# Side-chain preferences of a minibinder against a Psychrobacter ADP-ribosyl-(dinitrogen reductase) hydrolase

Target sequence, possibly a single domain of the hydrolase: MCDKEEKTSGSKYYFSDDVLEKLKDKHDVTEQEVKQCFNNLSTRTLVETREKHKTSPDTRWFIAETRTGRQLKVCFMLISRKIHIKTAYEPNAKERAVYNKFTNNS

Starting binder, 68 residues: QRLSYAEVVDRARPIVERSGSPELRAAYDDFRAAVRSGSPDARENHAAFFVYAVGLTQDRILAIMRRL

The target site comprised a loop from Gly10 to Tyr13, helical residues Phe38 to Asn40, the following loop to Thr45, and strand residues Arg60, Phe76, Leu78, Lys82 and Ile83, with Arg81 in a connecting loop. All structures and binding effects described here were computed, not measured. Every mutation was made in the binder, on the running best, which was initially the starting design.

## Helices 2 and 3 and the basic target loops

Glu44 to Trp, together with Tyr52 to Val, made predicted binding far weaker. Glu44 had hydrogen-bonded to target Ser11 and the Lys12 backbone and formed a salt bridge with Lys35, while Tyr52 had lain against target Leu78 and Arg81. The mutant could not be placed reliably, and either change might have been responsible.

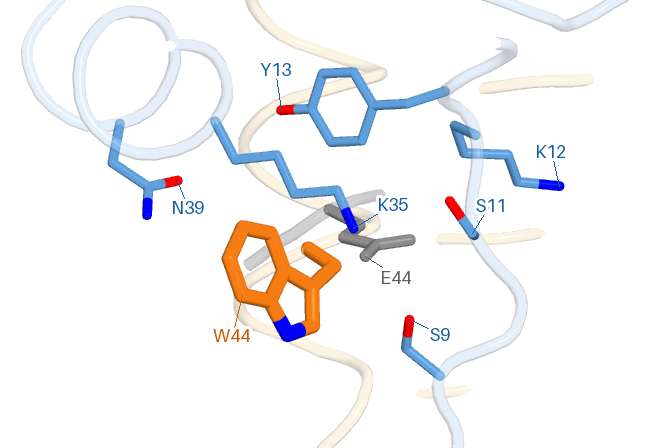
Glu44 to Trp near target Ser11, Lys12, Tyr13 and Lys35, with the old side chain in gray, the new in orange and target residues in blue. Each close-up shows one of several predicted models, with close polar atoms joined by dashes; only those that persist from model to model count as bonds in the text.

Asp30 to Leu, in helix 2, lowered predicted affinity sharply. The aspartate had formed salt bridges with target Lys12 and Arg81, and no dependable binding mode remained without it. Leucine is similar in size but uncharged, suggesting that this basic patch needed a counter-charge.

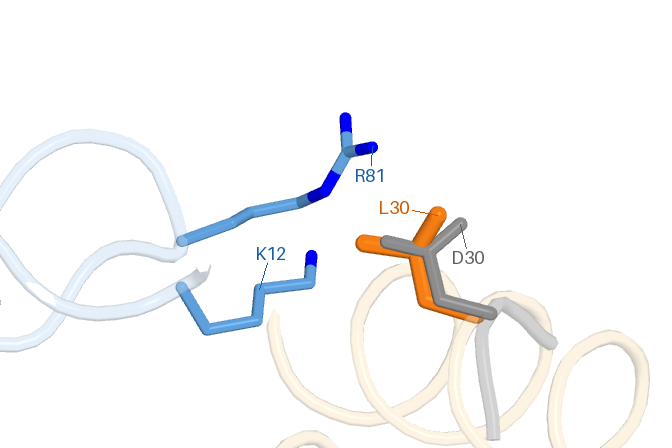
Asp30 to Leu, overlaid on the earlier pose, with target Lys12 and Arg81.

Pro22 to Glu left predicted binding essentially unchanged. Neither side chain at this helix 2 position made lasting contact with the target.

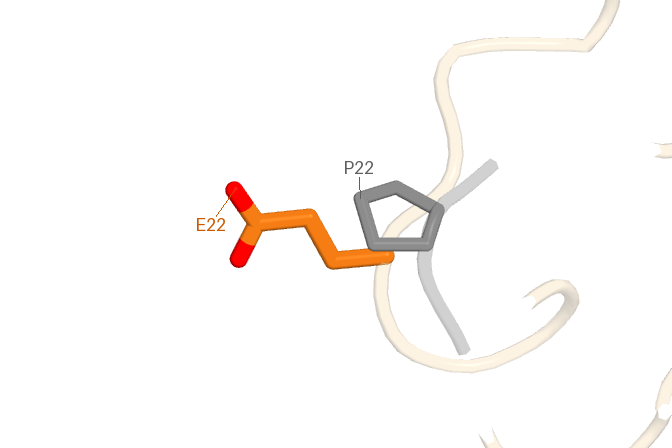
Pro22 to Glu, with no target residue close enough to be drawn.

The mutant pairing Ala48 to Arg with Val54 to Ala underperformed in silico. Ala48 had rested against target Lys12, and Val54, in the loop after helix 3, against target Arg44 and Thr45. The new arrangement was uncertain. An arginine beside a lysine may have caused repulsion, although the smaller residue at 54 could also have contributed.

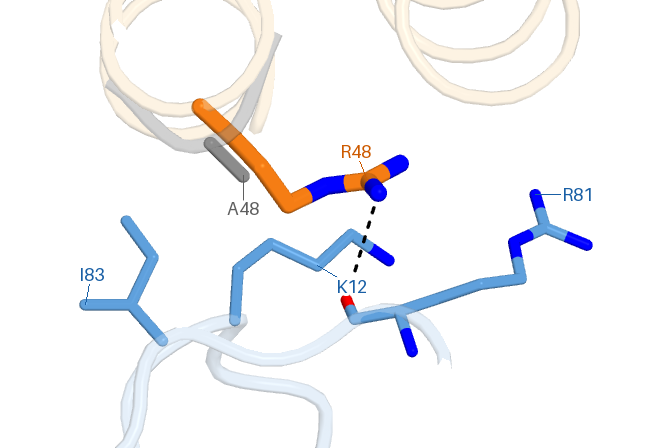
Ala48 to Arg with target Lys12, Arg81 and Ile83.

Glu44 to Tyr with Arg66 to Asn had a strongly negative predicted effect. The pair removed the carboxylate facing target Ser11 and Lys12, and shortened the helix 4 side chain that had hydrogen-bonded to target Thr43 and the Ser42 backbone. Polar contacts were thus at stake in separate parts of the site, and the model found no convincing complex.

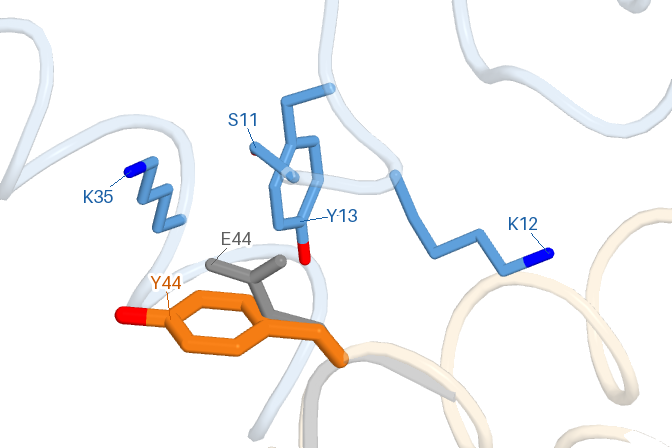
Glu44 to Tyr, superposed on the earlier pose, with target Ser11, Lys12, Tyr13 and Lys35.

Asp41 to Glu was neutral in silico. This loop aspartate had only grazed target Ser9, and the glutamate kept the charge without finding a regular partner.

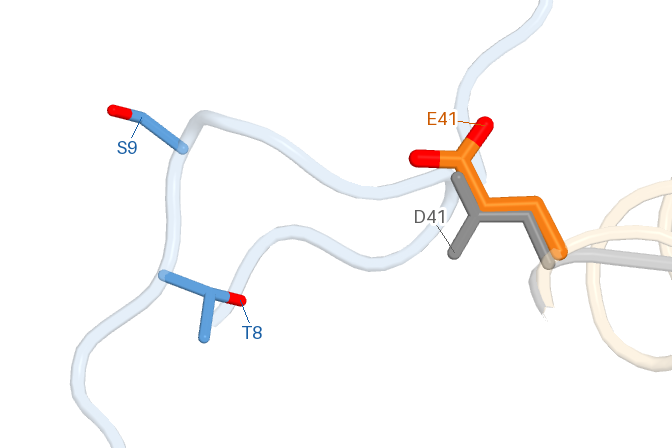
Asp41 to Glu with target Thr8 and Ser9.

## Helix 3, the hydrophobic patch and its borders

Predicted binding was much weaker when Val51 to Phe was combined with Val54 to Phe. Val51 had nestled among target Phe38, Phe76, Leu78 and Ile83, and Val54 had touched target Arg44 and Thr45. Aromatic rings preserved the nonpolar character but may have been too bulky at one or both positions, and the binding mode was unresolved.

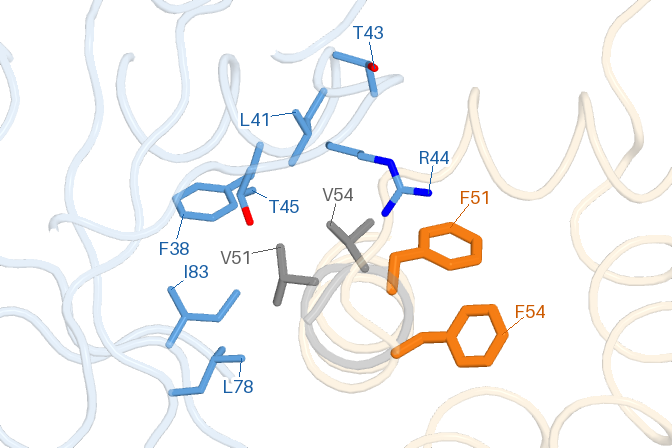
Val51 to Phe and Val54 to Phe, overlaid on the earlier pose, with target Phe38, Arg44, Thr45, Leu78 and Ile83.

Tyr52 to Phe raised predicted affinity, and this mutant became the running best. Removing the hydroxyl cost a hydrogen bond to the backbone of target Arg81, but the ring stayed against Leu78 and Arg81 and now also met Ser80 and Lys82. The hydrogen bond was evidently dispensable, and the ring may have settled more closely without it.

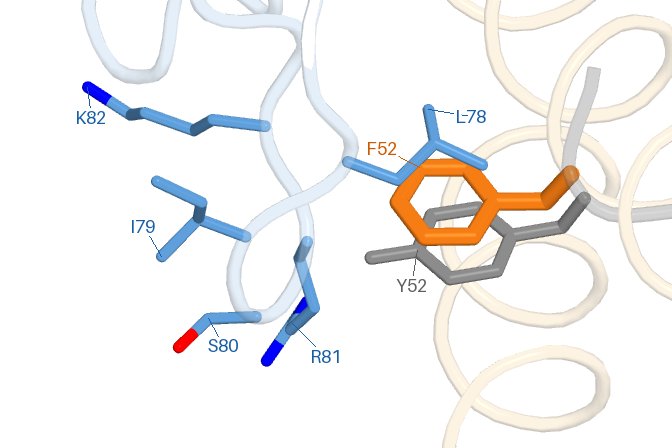
Tyr52 to Phe with target Leu78, Ser80, Arg81 and Lys82.

Ala48 to Met with Leu62 to Phe underperformed by a wide margin in silico. Both mutations enlarged side chains already touching the target, at Lys12 and Thr43 respectively. Crowding was a plausible cause, but there was no trustworthy structure in which to locate it.

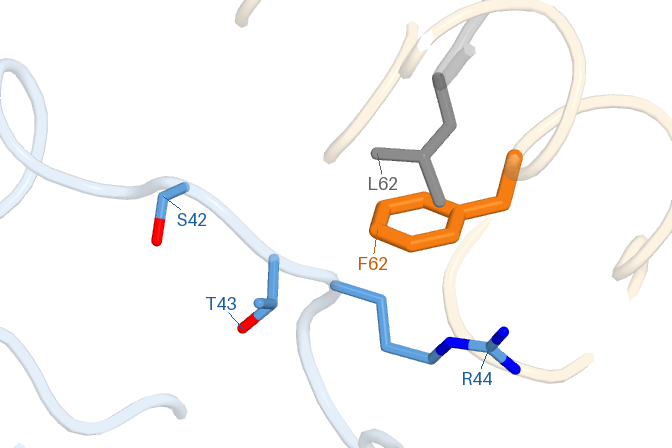
Leu62 to Phe with target Ser42, Thr43 and Arg44.

Glu44 to His, made alone, weakened predicted binding greatly and left the binder without a well-defined position. The glutamate had hydrogen-bonded to target Ser11 and the Lys12 backbone while lying against Tyr13. Histidine is polar but, like the tryptophan and tyrosine tried earlier, has a ring and no negative charge, so this loop probably favored a flexible carboxylate.

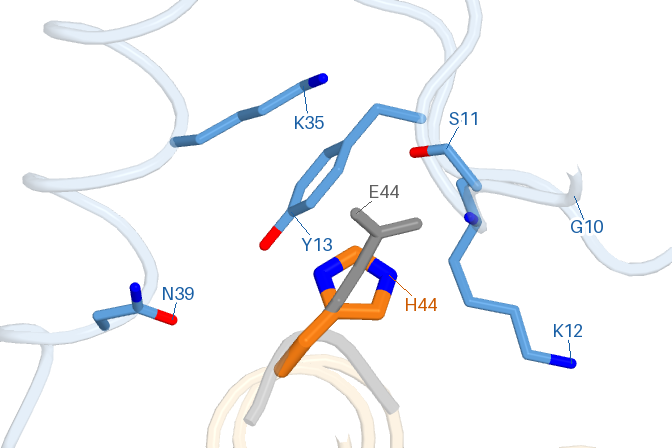
Glu44 to His with target Ser11, Lys12, Tyr13 and Lys35.

Asp41 to Asn with Phe50 to Tyr made little difference to predicted affinity. Residue 41 lost a hydrogen bond that it had made to target Thr8 in the running best. Phe50 had covered target Leu41, Ser42 and Thr43; the tyrosine retained packing with Leu41 and Ser42 and added backbone hydrogen bonds to Ser42 and Thr43. These brought no net benefit, so neither mutation was kept.

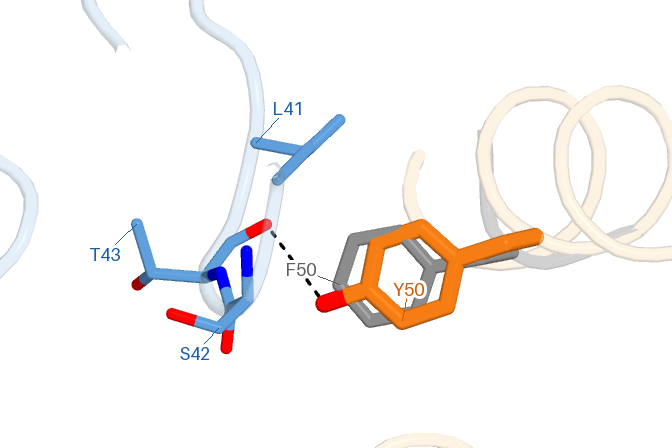
Phe50 to Tyr with target Leu41, Ser42 and Thr43.

For Glu44 to His combined with Phe52 to Leu, the predicted effect was strongly negative. The mutant lacked both the carboxylate at target Ser11 and the ring over target Leu78 and Arg81, and its placement was unreliable. Because His44 alone had produced a large loss, little could be inferred about Leu52.

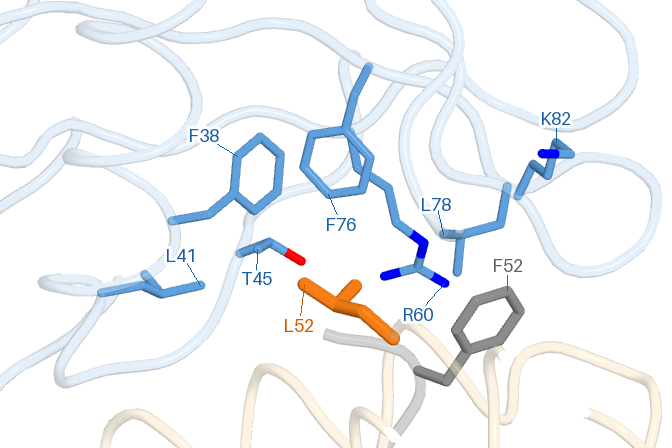
Phe52 to Leu with target residues including Phe38, Phe76, Leu78 and Lys82.

## Helix 4 and its partners in helices 2 and 3

Asp30 to Leu, Val51 to Tyr and Asp59 to Trp together gave far lower predicted affinity, with no credible docking arrangement. The aspartates had formed salt bridges, Asp30 with target Lys12 and Arg81 and Asp59 with target Arg44, while Val51 had occupied the hydrophobic patch. Leu30 could have accounted for the loss by itself.

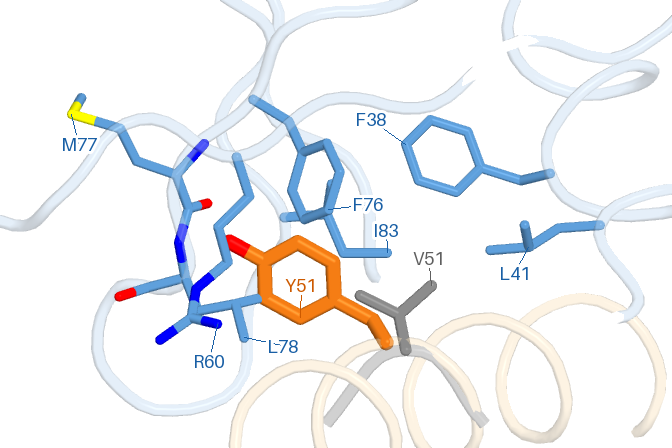
Val51 to Tyr, placed on the earlier pose, with target Phe38, Phe76, Leu78 and Ile83.

Phe52 to Gln with Asp59 to Tyr performed about as well as the running best in silico and was not adopted. Gln52 only brushed target Leu78, Tyr59 gave up the salt bridge to target Arg44, and binder Ala47 lost contact with target Phe38. A salt bridge between binder Glu44 and target Lys35 reappeared and may have compensated. Neither the ring at 52 nor the acid at 59 therefore seemed indispensable.

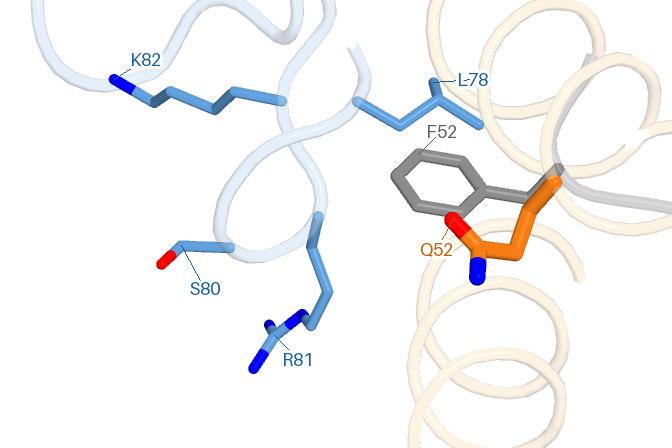
Phe52 to Gln with target Leu78, Ser80, Arg81 and Lys82.

Predicted binding fell steeply with Ala48 to Gly and Thr57 to Asp. Ala48 had touched target Lys12, whereas Thr57 in helix 4 had no persistent partner. The complex was poorly defined. Glycine removes a methyl contact and tends to destabilize helices, but a contribution from the new charge could not be excluded.

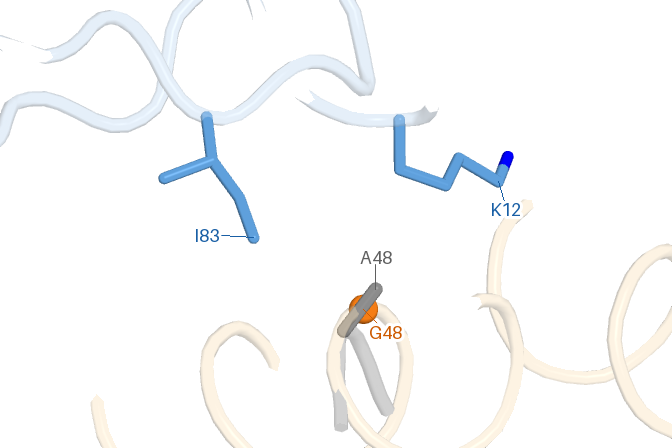
Ala48 to Gly with target Lys12 and Ile83.

Asn45 to Gln with Val51 to Leu also made predicted binding much weaker. Each mutation added just a methylene group, the former beside target Lys12 and the latter among target Phe38, Phe76, Leu78 and Ile83, yet no reliable pose emerged. With the earlier aromatic substitutions, this hinted at limited room around residue 51, although it was never mutated alone.

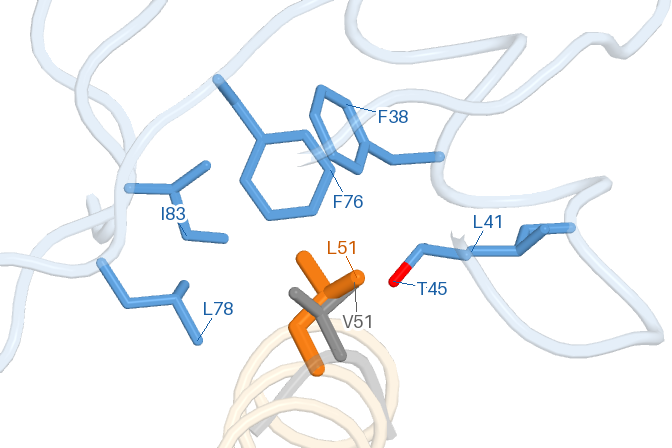
Val51 to Leu with target Phe38, Phe76, Leu78 and Ile83.

## The rim of the interface

Ala26 to Ser with Gly55 to Ala strengthened predicted binding and was carried forward. Ser26 stayed against target Arg81, while Ala55 traded a backbone hydrogen bond to target Arg60 for faint contact with Arg60 and Leu78. Binder Val54 gained contact with target Thr45, but Asp30 lost its salt bridge to target Arg81, and Phe52 and Leu62 separated from target Lys82 and Thr43, respectively. The contacts did not explain the improvement; alanine may have stabilized helix 4.

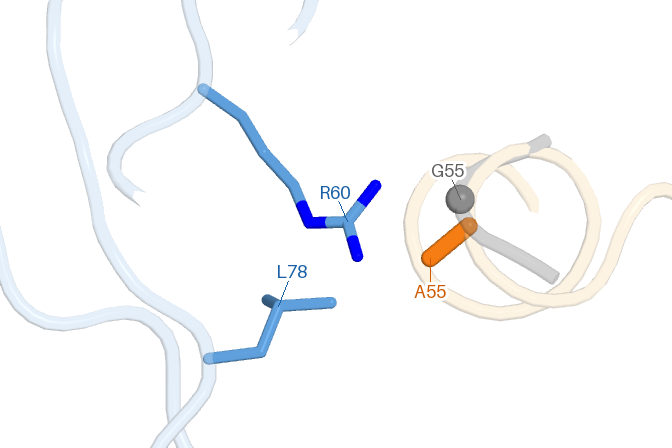
Gly55 to Ala with target Arg60 and Leu78.

Arg13 to Glu with Asn45 to His outperformed the running best in silico and replaced it. His45 packed against target Lys12, which the asparagine had by then scarcely reached. Binder Arg43 gained a hydrogen bond to target Asn40 and Phe52 regained target Lys82, while Glu44 lost packing with target Lys12 and Arg66 lost its bond to the target Ser42 backbone. Residue 13, in helix 1, stayed clear of the interface, but its charge reversal might also have suited this basic site.

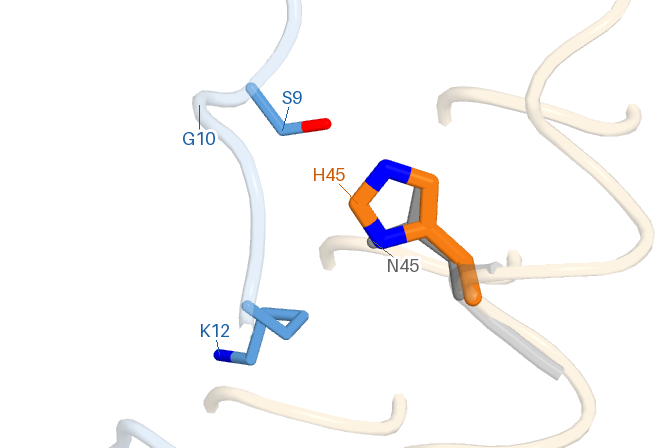
Asn45 to His with target Ser9, Gly10 and Lys12.

Ala42 to Val, His46 to Gln and Val54 to Asp had a positive predicted effect, and all were retained. None of the new side chains held a stable target contact, and residue 54 no longer rested on target Arg44. Binder Glu44 recovered its packing with target Lys12, while Arg43 lost its bond to target Asn40. Attraction between Asp54 and the nearby target Arg44 was conceivable, but the contacts offered no clear explanation.

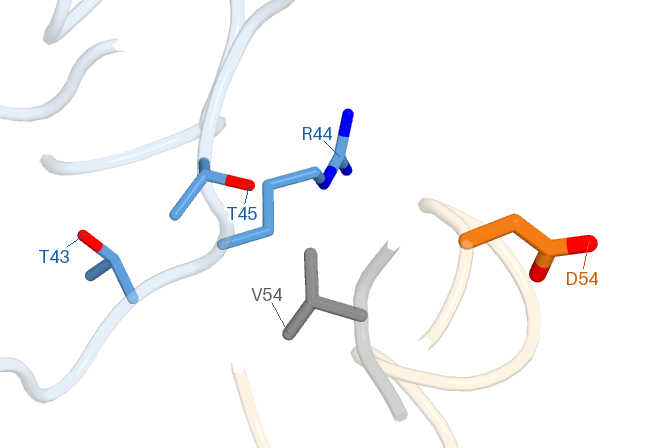
Val54 to Asp with target Thr43, Arg44 and Thr45.

## The resulting interface

This last mutant was the best overall, with a confidently modelled interface and much stronger predicted binding than the starting design.

Final binder: QRLSYAEVVDRAEPIVERSGSPELRSAYDDFRAAVRSGSPDVREHQAAFFVFADALTQDRILAIMRRL

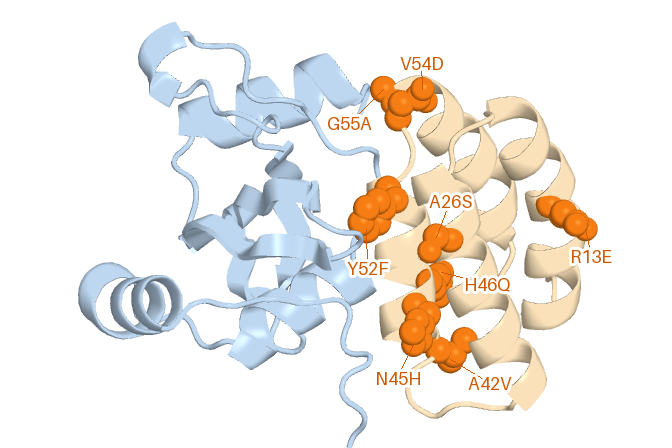
The final complex, with the target in pale blue, the binder in pale orange and side chains differing from the start as orange spheres.

The predictions favored acidic side chains facing the target's Ser11–Tyr13 loop: Asp30 to pair with Lys12, and Glu44 to hydrogen-bond to Ser11 and the Lys12 backbone. These were the clearest requirements, as each was tested alone. The target's hydrophobic patch appeared to prefer a compact Val51, with a small Ala48 beside Lys12, though both conclusions rested on combined mutations. Over target Leu78 and Arg81, Phe52 was preferred to tyrosine.

Around this core, the final model placed binder Ser26 in a hydrogen bond with target Arg81, His45 against target Lys12 and Arg43 against target Asn39. The target's Leu41–Thr45 loop was met by aromatic Phe50, aliphatic Leu62, hydrogen-bonding Gln58 and acidic Asp59, of which positions 50 and 59 tolerated tyrosine in combined mutants. Binder positions 22 and 41 were also permissive. On the computed evidence, a binder should avoid neutralizing Asp30, placing a ring at 44, enlarging Val51 or replacing Ala48 with either a long side chain or glycine.